# Editing an antibody Fv against a PB1 domain-containing protein

The target is a PB1 domain-containing protein from Asteroideae.

Target sequence: MTTLSSSNKKIKFHYGYGGTITPSKNGGKLRYEGGTNGIMKMDRGITYTELVVKLWDVCGPSMRLRCKLPHDDLDSLVHVWSDEDLAYVLEEYDQCSEDLKIRAILDDTLRFS

Starting Fv, numbered sequentially along each chain: VH: QVQLVQSGAEVKKPGSSVKVSCKASGGSSKLYGISWVRQAPGQGLEWMGGINMFFGTVNYAQKFQGRVTITADESTSTAYMELSSLRSEDTAVYYCARLEYLLWILDFWGQGTLVTVSS VL: DIVMTQSPDSLAVSLGERATINCKSSQSLFFSFENINYLAWYQQKPGQPPKLLIYWASTRASGVPDRFSGSGSGTDFTLTISSLQAEDVAVYYCQQGFQRPFTFGQGTKVEIK

Predicted starting complex, target first:
């Protein structure tokens, strides 16, 4: 975990919507195929509300944000509904040596009632 | 209250450009956009594009792609719409309207700017 | 683009009587996760900008009189003025916000009979 000066840090969201999650040939791993995909760069200090406005501005309103944790596969997405959820996801990425490139799926499918 | 004030009416020749300003004031939220909507005489409303006043992201209707440029000055809360290669059918009232992002609505409109394109 | 079609094009109604304006979209405006229809109604009086009346199909904007109500879902929507007043003489527009470009109906002119 970086210090309080981590506000200088940029993060990236690798987002997708309108595609499908499909198995890979090697088993166990999933991939996102098709749809619209892109990368957004922003300050790590972004609030949840600012993030959803940024994403909705591109993808359309009321899209649900789901994020993949670094060690999970696409069948174990975390719903992000708040600053607390966003902070949790970012902290999990901080514990990895990878770029802060959060895999996100914007979901228009209702699995949640 | 939220108020959008636009620049004054303009008379233009075909082939020229026009730049209309829209200054927003009185709001408490920083998370809004400014959209541009035109209305030809006796006609309906046509969305041209908009700008996210917080992030600077711009979106254009495909019909106007290449002819319209939308910009903003965040320090003055002012958006600008420039329409180039003007034709007589571009004669219209040009409105700015605030896109409230959390409700996804055009909740406040400017007074409109008449642009007349004639030889 | 989503095509918005209003009916009728014009309507003459006696003072105190009900005015009904219909709006049909070429595709659904319903986002099922939040149960929101991205449909708005505007009033435009001569020489004035449009004024927001109804958003999310049925939610009255602040300061709008109770005689204005919106209903409908999916592709079929209605604006109702329960008791027409003299100040309600205007053109009324429906507008979809479901996807860019935002599009408007052709307008319905309401007059006193």
């Amino acid at each position: 975990m970086t210090t309080l000066s981590s506000s200088n840090k940029k993060i990236k969201f690798h987002y997708g919507y309108g595609g499908t999650i499909t198995p890979s040939k090697n088993g166990g791993k999933l991939r996102y195929e098709g749809g619209t995909n892109g990368i957004m760069k922003m300050d790590r200090g972004i609030t949840y509300t600012e993030l959803v406005v940024k994403l909705w501005d591109v993808c359309g309103p009321s899209m649900r944000l789901r994020c993949k944790l670094p060690h999970d596969d696409l069948d174990s997405l975390v719903h992000v509904w708040s600053d607390e959820d966003l902070a949790y996801v970012l902290e999990e990425y901080d514990q990895c040596s990878e770029d802060l490139k959060i895999r996100a799926i914007l979901d228009d499918t209702l699995r949640f009632s | 209250q939220v108020q959008l004030v636009q620049s004054g009416a303009e008379v233009k020749k075909p082939g020229s450009s026009v730049k209309v300003s829209c200054k927003a004031s009185g709001g408490s939220s920083k998370l809004y956009g400014i959209s541009w909507v035109r209305q030809a005489p006796g006609q309906g409303l046509e969305w041209m594009g908009g700008i996210n006043m917080f992030f600077g992201t711009v979106n254009y209707a495909q019909k106007f792609q290449g002819r319209v440029t939308i910009t903003a000055d965040e320090s003055t809360s002012t958006a600008y719409m420039e329409l180039s290669s003007l034709r007589s059918e571009d004669t219209a009232v040009y409105y700015c309207a605030r896109l409230e992002y959390l409700l996804w609505i055009l909740d406040f409109w400017g007074q409109g700017t008449l642009v007349t394109v004639s030889s | 683009d989503i095509v918005m079609t209003q009916s009728p094009d014009s309507l003459a109604v006696s003072l105190g009587e009900r005015a009904t304006i219909n709006c049909k979209s070429s595709q659904s405006l319903f986002f099922s996760f939040e149960n929101i229809n991205y449909l708005a109604w505007y009033q435009q009086k001569p020489g004035q900008p449009p004024k927001l009346l109804i958003y999310w199909a049925s939610t009255r904007a602040s300061g709008v009189p109770d005689r204005f109500s919106g209903s409908g879902s999916g592709t079929d929507f209605t604006l109702t003025i329960s008791s027409l007043q003299a100040e309600d003489v205007a053109v009324y527009y429906c507008q979809q916000g479901f996807q860019r470009p935002f599009t408007f109906g052709q307008g319905t002119k309401v007059e006193i009979k």

All structures and binding effects here are predictions from modelled interfaces, not measurements.

## Mutant 1

The VH W104->F / VL F98->Q form of the binder is predicted to grip the target more tightly. In CDR-L3, VL F98 only grazes target P61, whereas glutamine hydrogen-bonds to target S62, although VL Y38 loses its own bond there. In CDR-H3, the smaller VH F104 keeps target P61 but gives up W56. A polar amide plausibly suits the serine, but neither edit is tested alone. Both enter the working design.

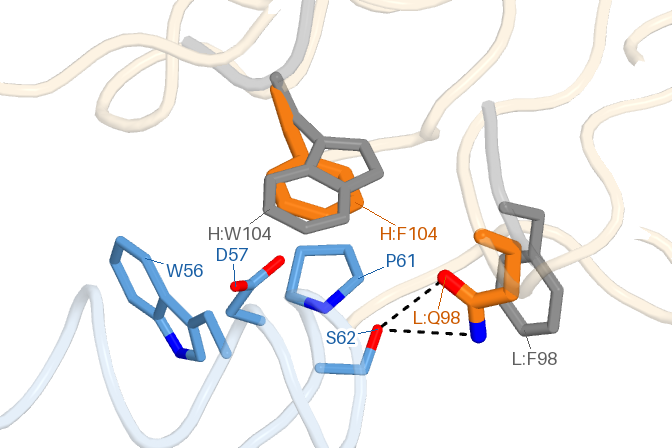
VH W104->F / VL F98->Q near target W56, D57, P61 and S62, with old side chains gray, new ones orange and target residues blue. Dashes in these pictures mark polar contacts in a single prediction; the discussion ignores those that don't recur across predictions.

## Mutant 2

VL F31->S / VL E34->K seems, in the model, to hurt binding. The CDR-L1 ring at VL 31 covers target S62, M63 and D108; serine offers only a hydrogen bond to D108. VL K34 reaches target S62, where glutamate had no stable partner, while VH N52 and T57 lose packing against target D57. The new contacts may not repay the lost surface, and the pair is dropped.

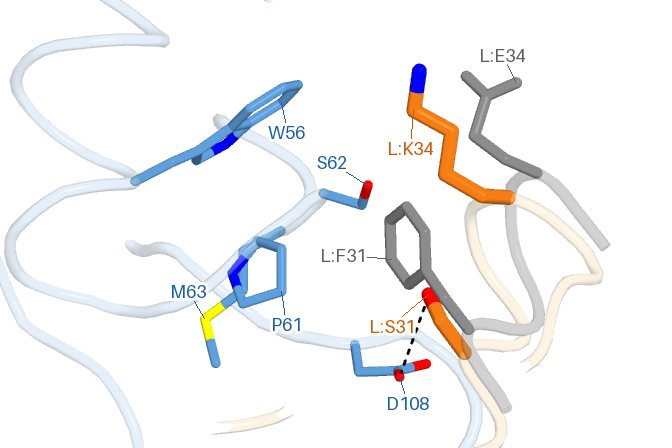
VL F31->S / VL E34->K near target W56, P61, S62, M63 and D108.

## Mutant 3

Predicted affinity after VH Y101->W / VL F31->A is reduced. In CDR-H3, tryptophan still lies against target V53 and D57 but lacks tyrosine's hydrogen bond to D57. Alanine at VL 31 hardly reaches target S62, and VL Q98 loses its bond to that residue. Either the missing hydroxyl or the missing ring could be responsible. The working design stands.

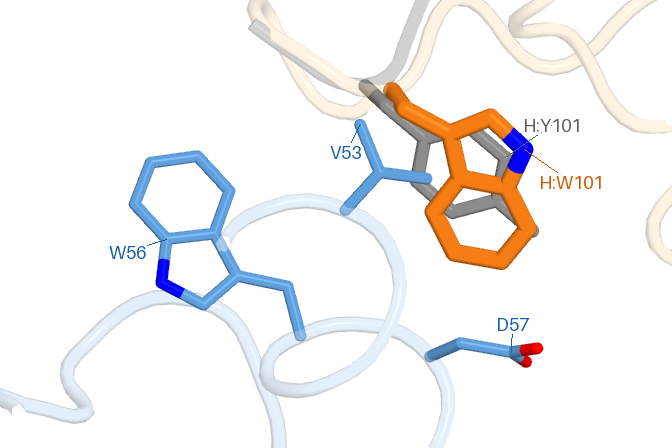
VH Y101->W beside target V53, W56 and D57.

## Mutant 4

The VH L102->I / VL F33->M form is expected to hold the target less tightly. VH 102, in CDR-H3, is marginal either way: leucine brushes target T49 and W56, isoleucine only W56. In CDR-L1, methionine meets target R64 and W81 just as phenylalanine does. A flat ring may suit these planar side chains better, but the contacts do not explain the loss. Neither edit is kept.

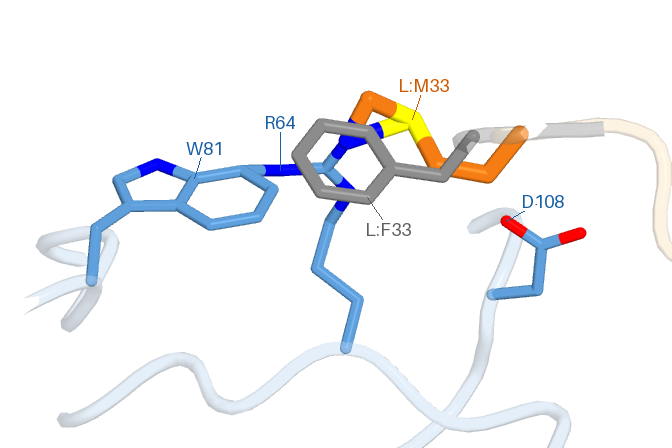
VL F33->M beside target R64, W81 and D108.

## Mutant 5

VH L31->F / VL F31->S / VL E34->K appears to help predicted binding. In CDR-H1, leucine touches only target E50, whereas phenylalanine spreads across T49, E50 and V53 of the helix. Neighboring VH K30 gains a salt bridge to target E50. VL S31 and K34 now hydrogen-bond to the backbone of target S62 and P61, respectively.

Mutant 2 has the same VL edits and loses ground, so the comparison isolates VH L31->F as the favorable change, probably because the broad ring covers more of the helix. All three edits join the working design.

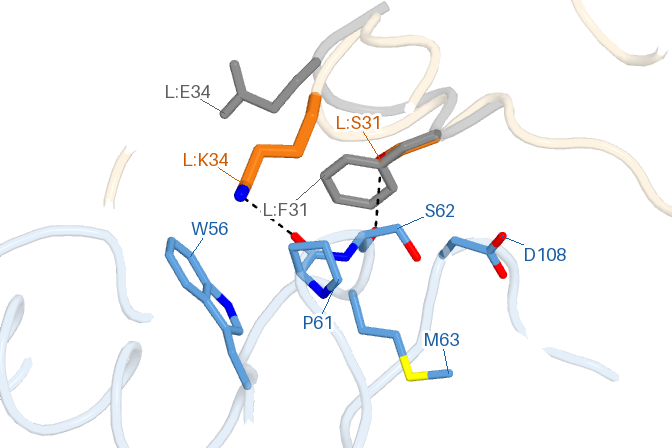
VL F31->S / VL E34->K near target W56, P61, S62, M63 and D108.

## Mutant 6

Computed affinity falls after VH Y101->F / VL S31->F / VL S32->N. Without its hydroxyl, VH 101 keeps target V53 but loses both packing and hydrogen bonding with D57. The restored VL F31 spans target S62, M63, R64 and D108, though VL K34 loses its backbone bond. VL 32 remains peripheral. As in mutant 3, the lost bond to target D57 is a plausible cost, but it is not isolated. The edits are discarded.

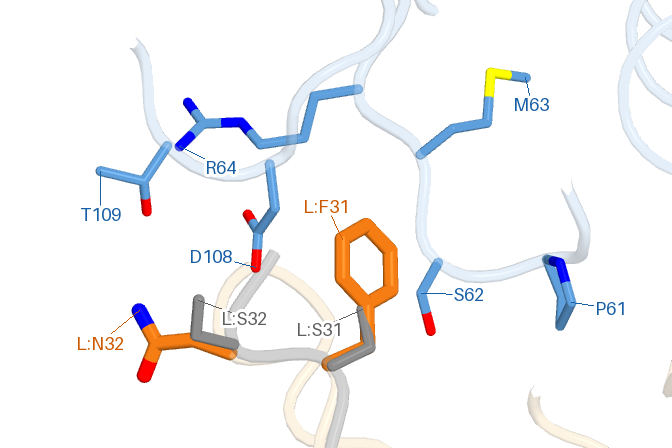
VL S31->F / VL S32->N near target P61, S62, M63, R64, D108 and T109.

## Mutant 7

The VH F54->L / VL Y38->H form has a weaker predicted grip. In CDR-H2, leucine scarcely reaches target E50, against which phenylalanine rests, and nearby VH F55 and T57 lose contact with target V53 and D57. In CDR-L1, histidine keeps target P61 and trades packing against S62 for a hydrogen bond. Thinner coverage of the helix may outweigh that bond. The working design is unchanged.

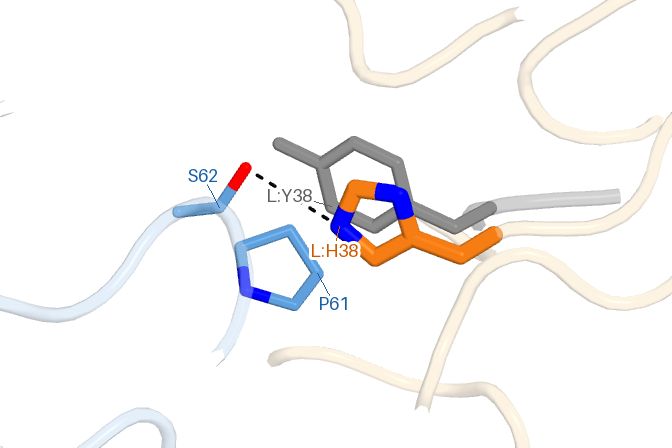
VL Y38->H beside target P61 and S62.

## Mutant 8

VH F31->Q / VL K34->M looks very damaging to modelled binding. Glutamine retains target E50 and V53 but not T49, and the salt bridge from VH K30 disappears. Methionine touches target S62 but cannot donate lysine's hydrogen bond to the P61 backbone. The result fits a preference for a ring at VH 31, although the lost lysine may contribute. Both edits are rejected.

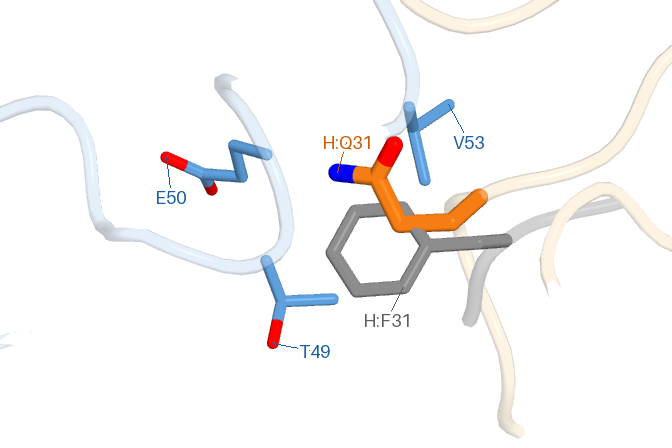
VH F31->Q beside target T49, E50 and V53.

## Mutant 9

Expected affinity after VL F30->V / VL S31->T is lower. Neither residue at VL 30 makes lasting contact with the target. Threonine stays against target S62 but loses serine's backbone hydrogen bond, and VL K34 loses its bond too, while VL S32 gains bonding to target D108. The branched side chain may shift CDR-L1 unfavorably. Neither edit is carried forward.

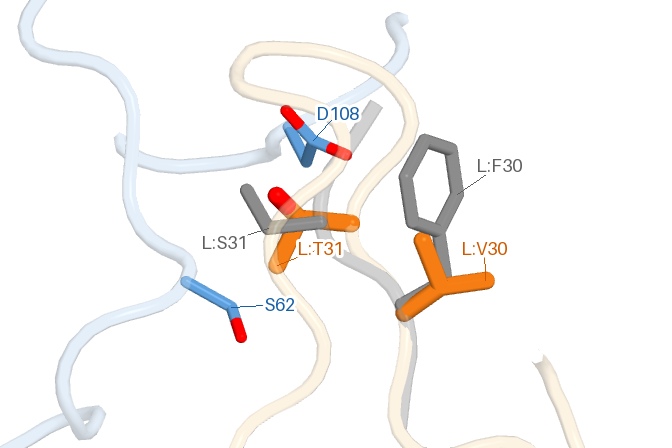
VL S31->T / VL F30->V near target S62 and D108.

## Mutant 10

The VH F104->W / VL F33->I / VL Q98->F form is predicted to grip about as tightly as the working design. Here either ring at VH 104 contacts target W56 and P61. VL I33 exchanges target W81 for D108 while keeping M63 and R64, and VL F98 forfeits the hydrogen bond to target S62. The effects could be small or could cancel. The working design is retained.

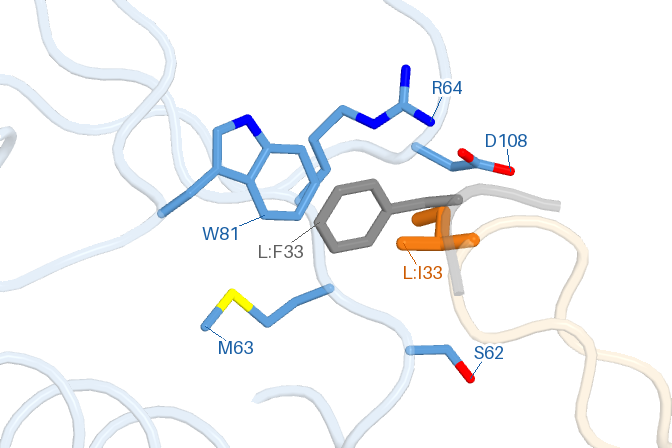
VL F33->I near target S62, M63, R64, W81 and D108.

## Mutant 11

VH F104->W / VL S31->F seems, by prediction, to strengthen binding. VH W104 meets the same target residues as phenylalanine, W56 and P61, with a larger ring. VL F31 replaces serine's local contact with coverage of target S62, M63, R64 and D108, while VL K34 loses its backbone bond.

Broader aromatic packing is a likely reason, but each edit has appeared with other partners without a gain, in mutants 6 and 10, so neither earns sole credit. Both pass into the working design.

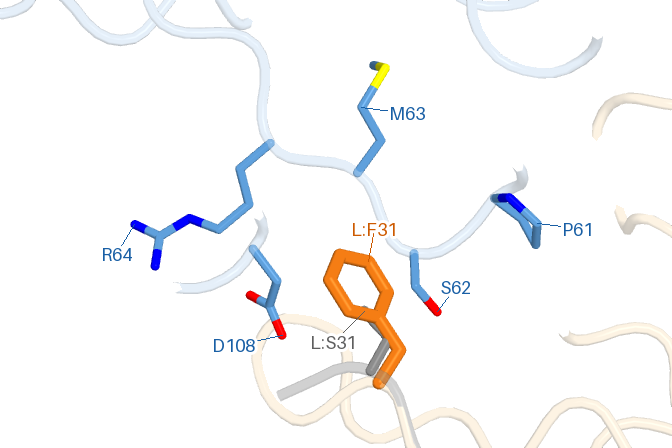
VL S31->F near target P61, S62, M63, R64 and D108.

## Mutant 12

Predicted affinity drops sharply after VH N52->D / VH F54->A / VL G97->R. The mutant cannot be placed reliably on the target, so its contacts are unknown. In the working design, VH N52 in CDR-H2 hydrogen-bonds to target D57, VH F54 rests against target E50, and VL G97 in CDR-L3 skims target P61. Aspartate could repel D57, alanine removes a ring, and arginine may crowd the proline. None is adopted.

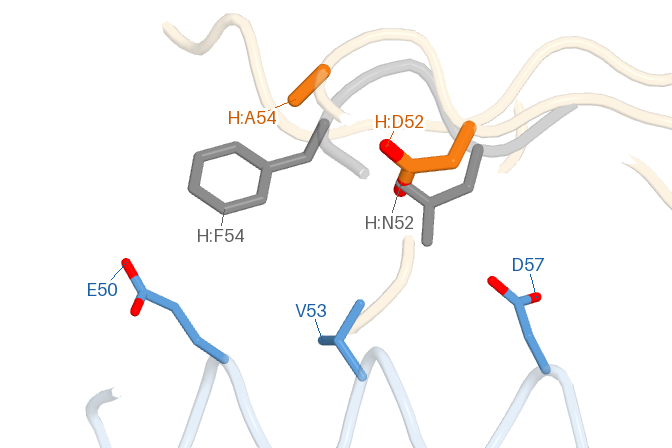
VH N52->D / VH F54->A laid onto the working design's pose, with target E50, V53 and D57.

## Mutant 13

The VH Y101->V / VL F33->W / VL Q98->K form is computed to grip far less tightly. Valine keeps target V53 but abandons D57, and lysine loses glutamine's bond to target S62, only grazing P61. VL W33 keeps target R64 and W81 and adds M63 and a backbone bond to S62, yet VH W104 loses target W56. The extra CDR-L1 contacts apparently cannot offset these losses. The working design stays.

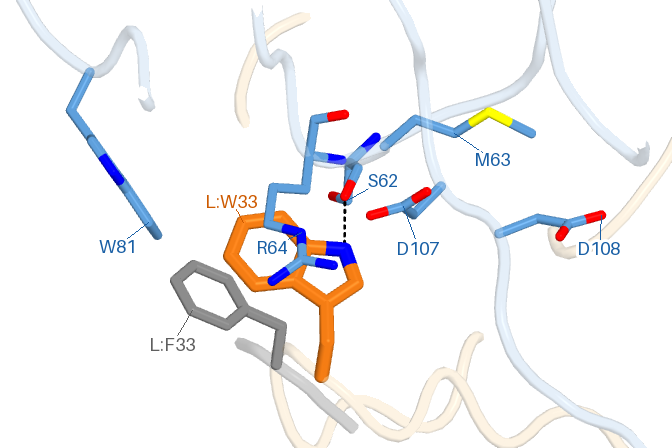
VL F33->W near target S62, M63, R64, W81, D107 and D108.

## Mutant 14

VH W104->R / VL F31->N / VL F33->Q seems to hurt predicted binding severely, and modelling finds no trustworthy arrangement of the complex. The original rings cover target W56, P61 to R64, W81 and D108. Replacing them all with flexible polar or charged groups probably removes too much packing, though the individual costs are unknown. The edits are set aside.

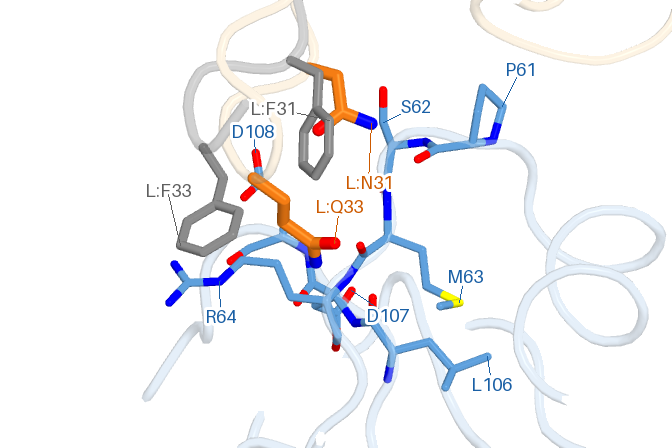
VL F33->Q / VL F31->N laid onto the working design's pose, with target P61, S62, M63, R64, L106, D107 and D108.

## Mutant 15

Modelled affinity after VH L102->D / VL F31->L is greatly reduced. VH L102 lightly touches target T49, V53 and W56; aspartate finds no stable partner and may be unwelcome near this partly nonpolar, acidic helix. VL L31 keeps only target S62, suggesting that hydrophobicity alone does not replace the ring's reach. Neither edit is kept.

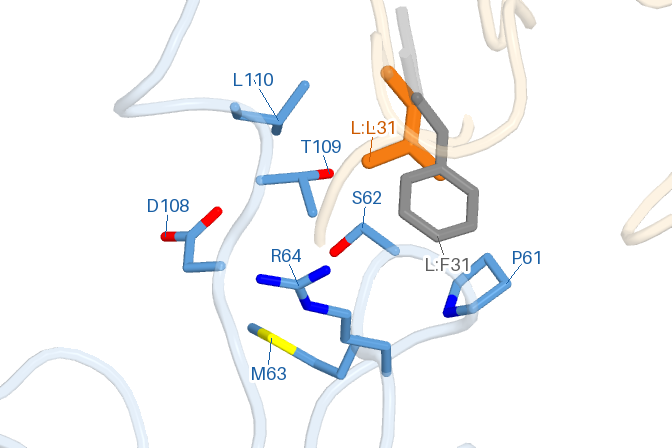
VL F31->L near target P61, S62, M63, R64, D108, T109 and L110.

## The resulting design

Mutant 11 is the best overall, with a confidently modelled interface and much stronger predicted binding than the start. Its net edits are VH L31->F / VL E34->K / VL F98->Q.

Final sequence: VH: QVQLVQSGAEVKKPGSSVKVSCKASGGSSKFYGISWVRQAPGQGLEWMGGINMFFGTVNYAQKFQGRVTITADESTSTAYMELSSLRSEDTAVYYCARLEYLLWILDFWGQGTLVTVSS VL: DIVMTQSPDSLAVSLGERATINCKSSQSLFFSFKNINYLAWYQQKPGQPPKLLIYWASTRASGVPDRFSGSGSGTDFTLTISSLQAEDVAVYYCQQGQQRPFTFGQGTKVEIK

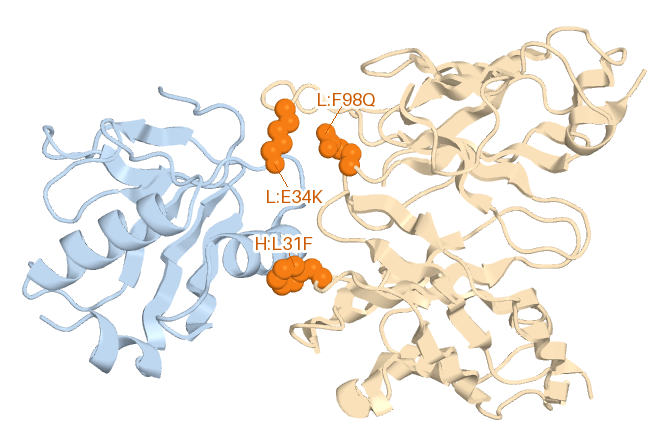
The whole final complex, with the target pale blue, the binder pale orange and side chains that differ from the start as orange spheres.

## What the target wants

Along the target helix from T49 to D57, the predictions favor aromatic coverage with polar anchors. VH F31 has the clearest support, and VH F54 and F55 extend the coverage. Target E50 pairs with VH K30, while target D57 takes hydrogen bonds from VH N52 and Y101 and a salt bridge from VL R100.

At the target loops, they favor broad rings: VH W104 against W56 and P61, VL Y38 against P61, VL F31 across S62 to R64 and D108, and VL F33 against R64 and W81. VL Q98 supplies a hydrogen bond to target S62. VL K34 makes no steady final contact, so its value is uncertain.

The predictions disfavor adding acidic residues near the helix, replacing VH Y101, shrinking VH F54 and making several aromatic positions polar at once. These cautions come from combined edits, so they are firmer as a pattern than for any single position.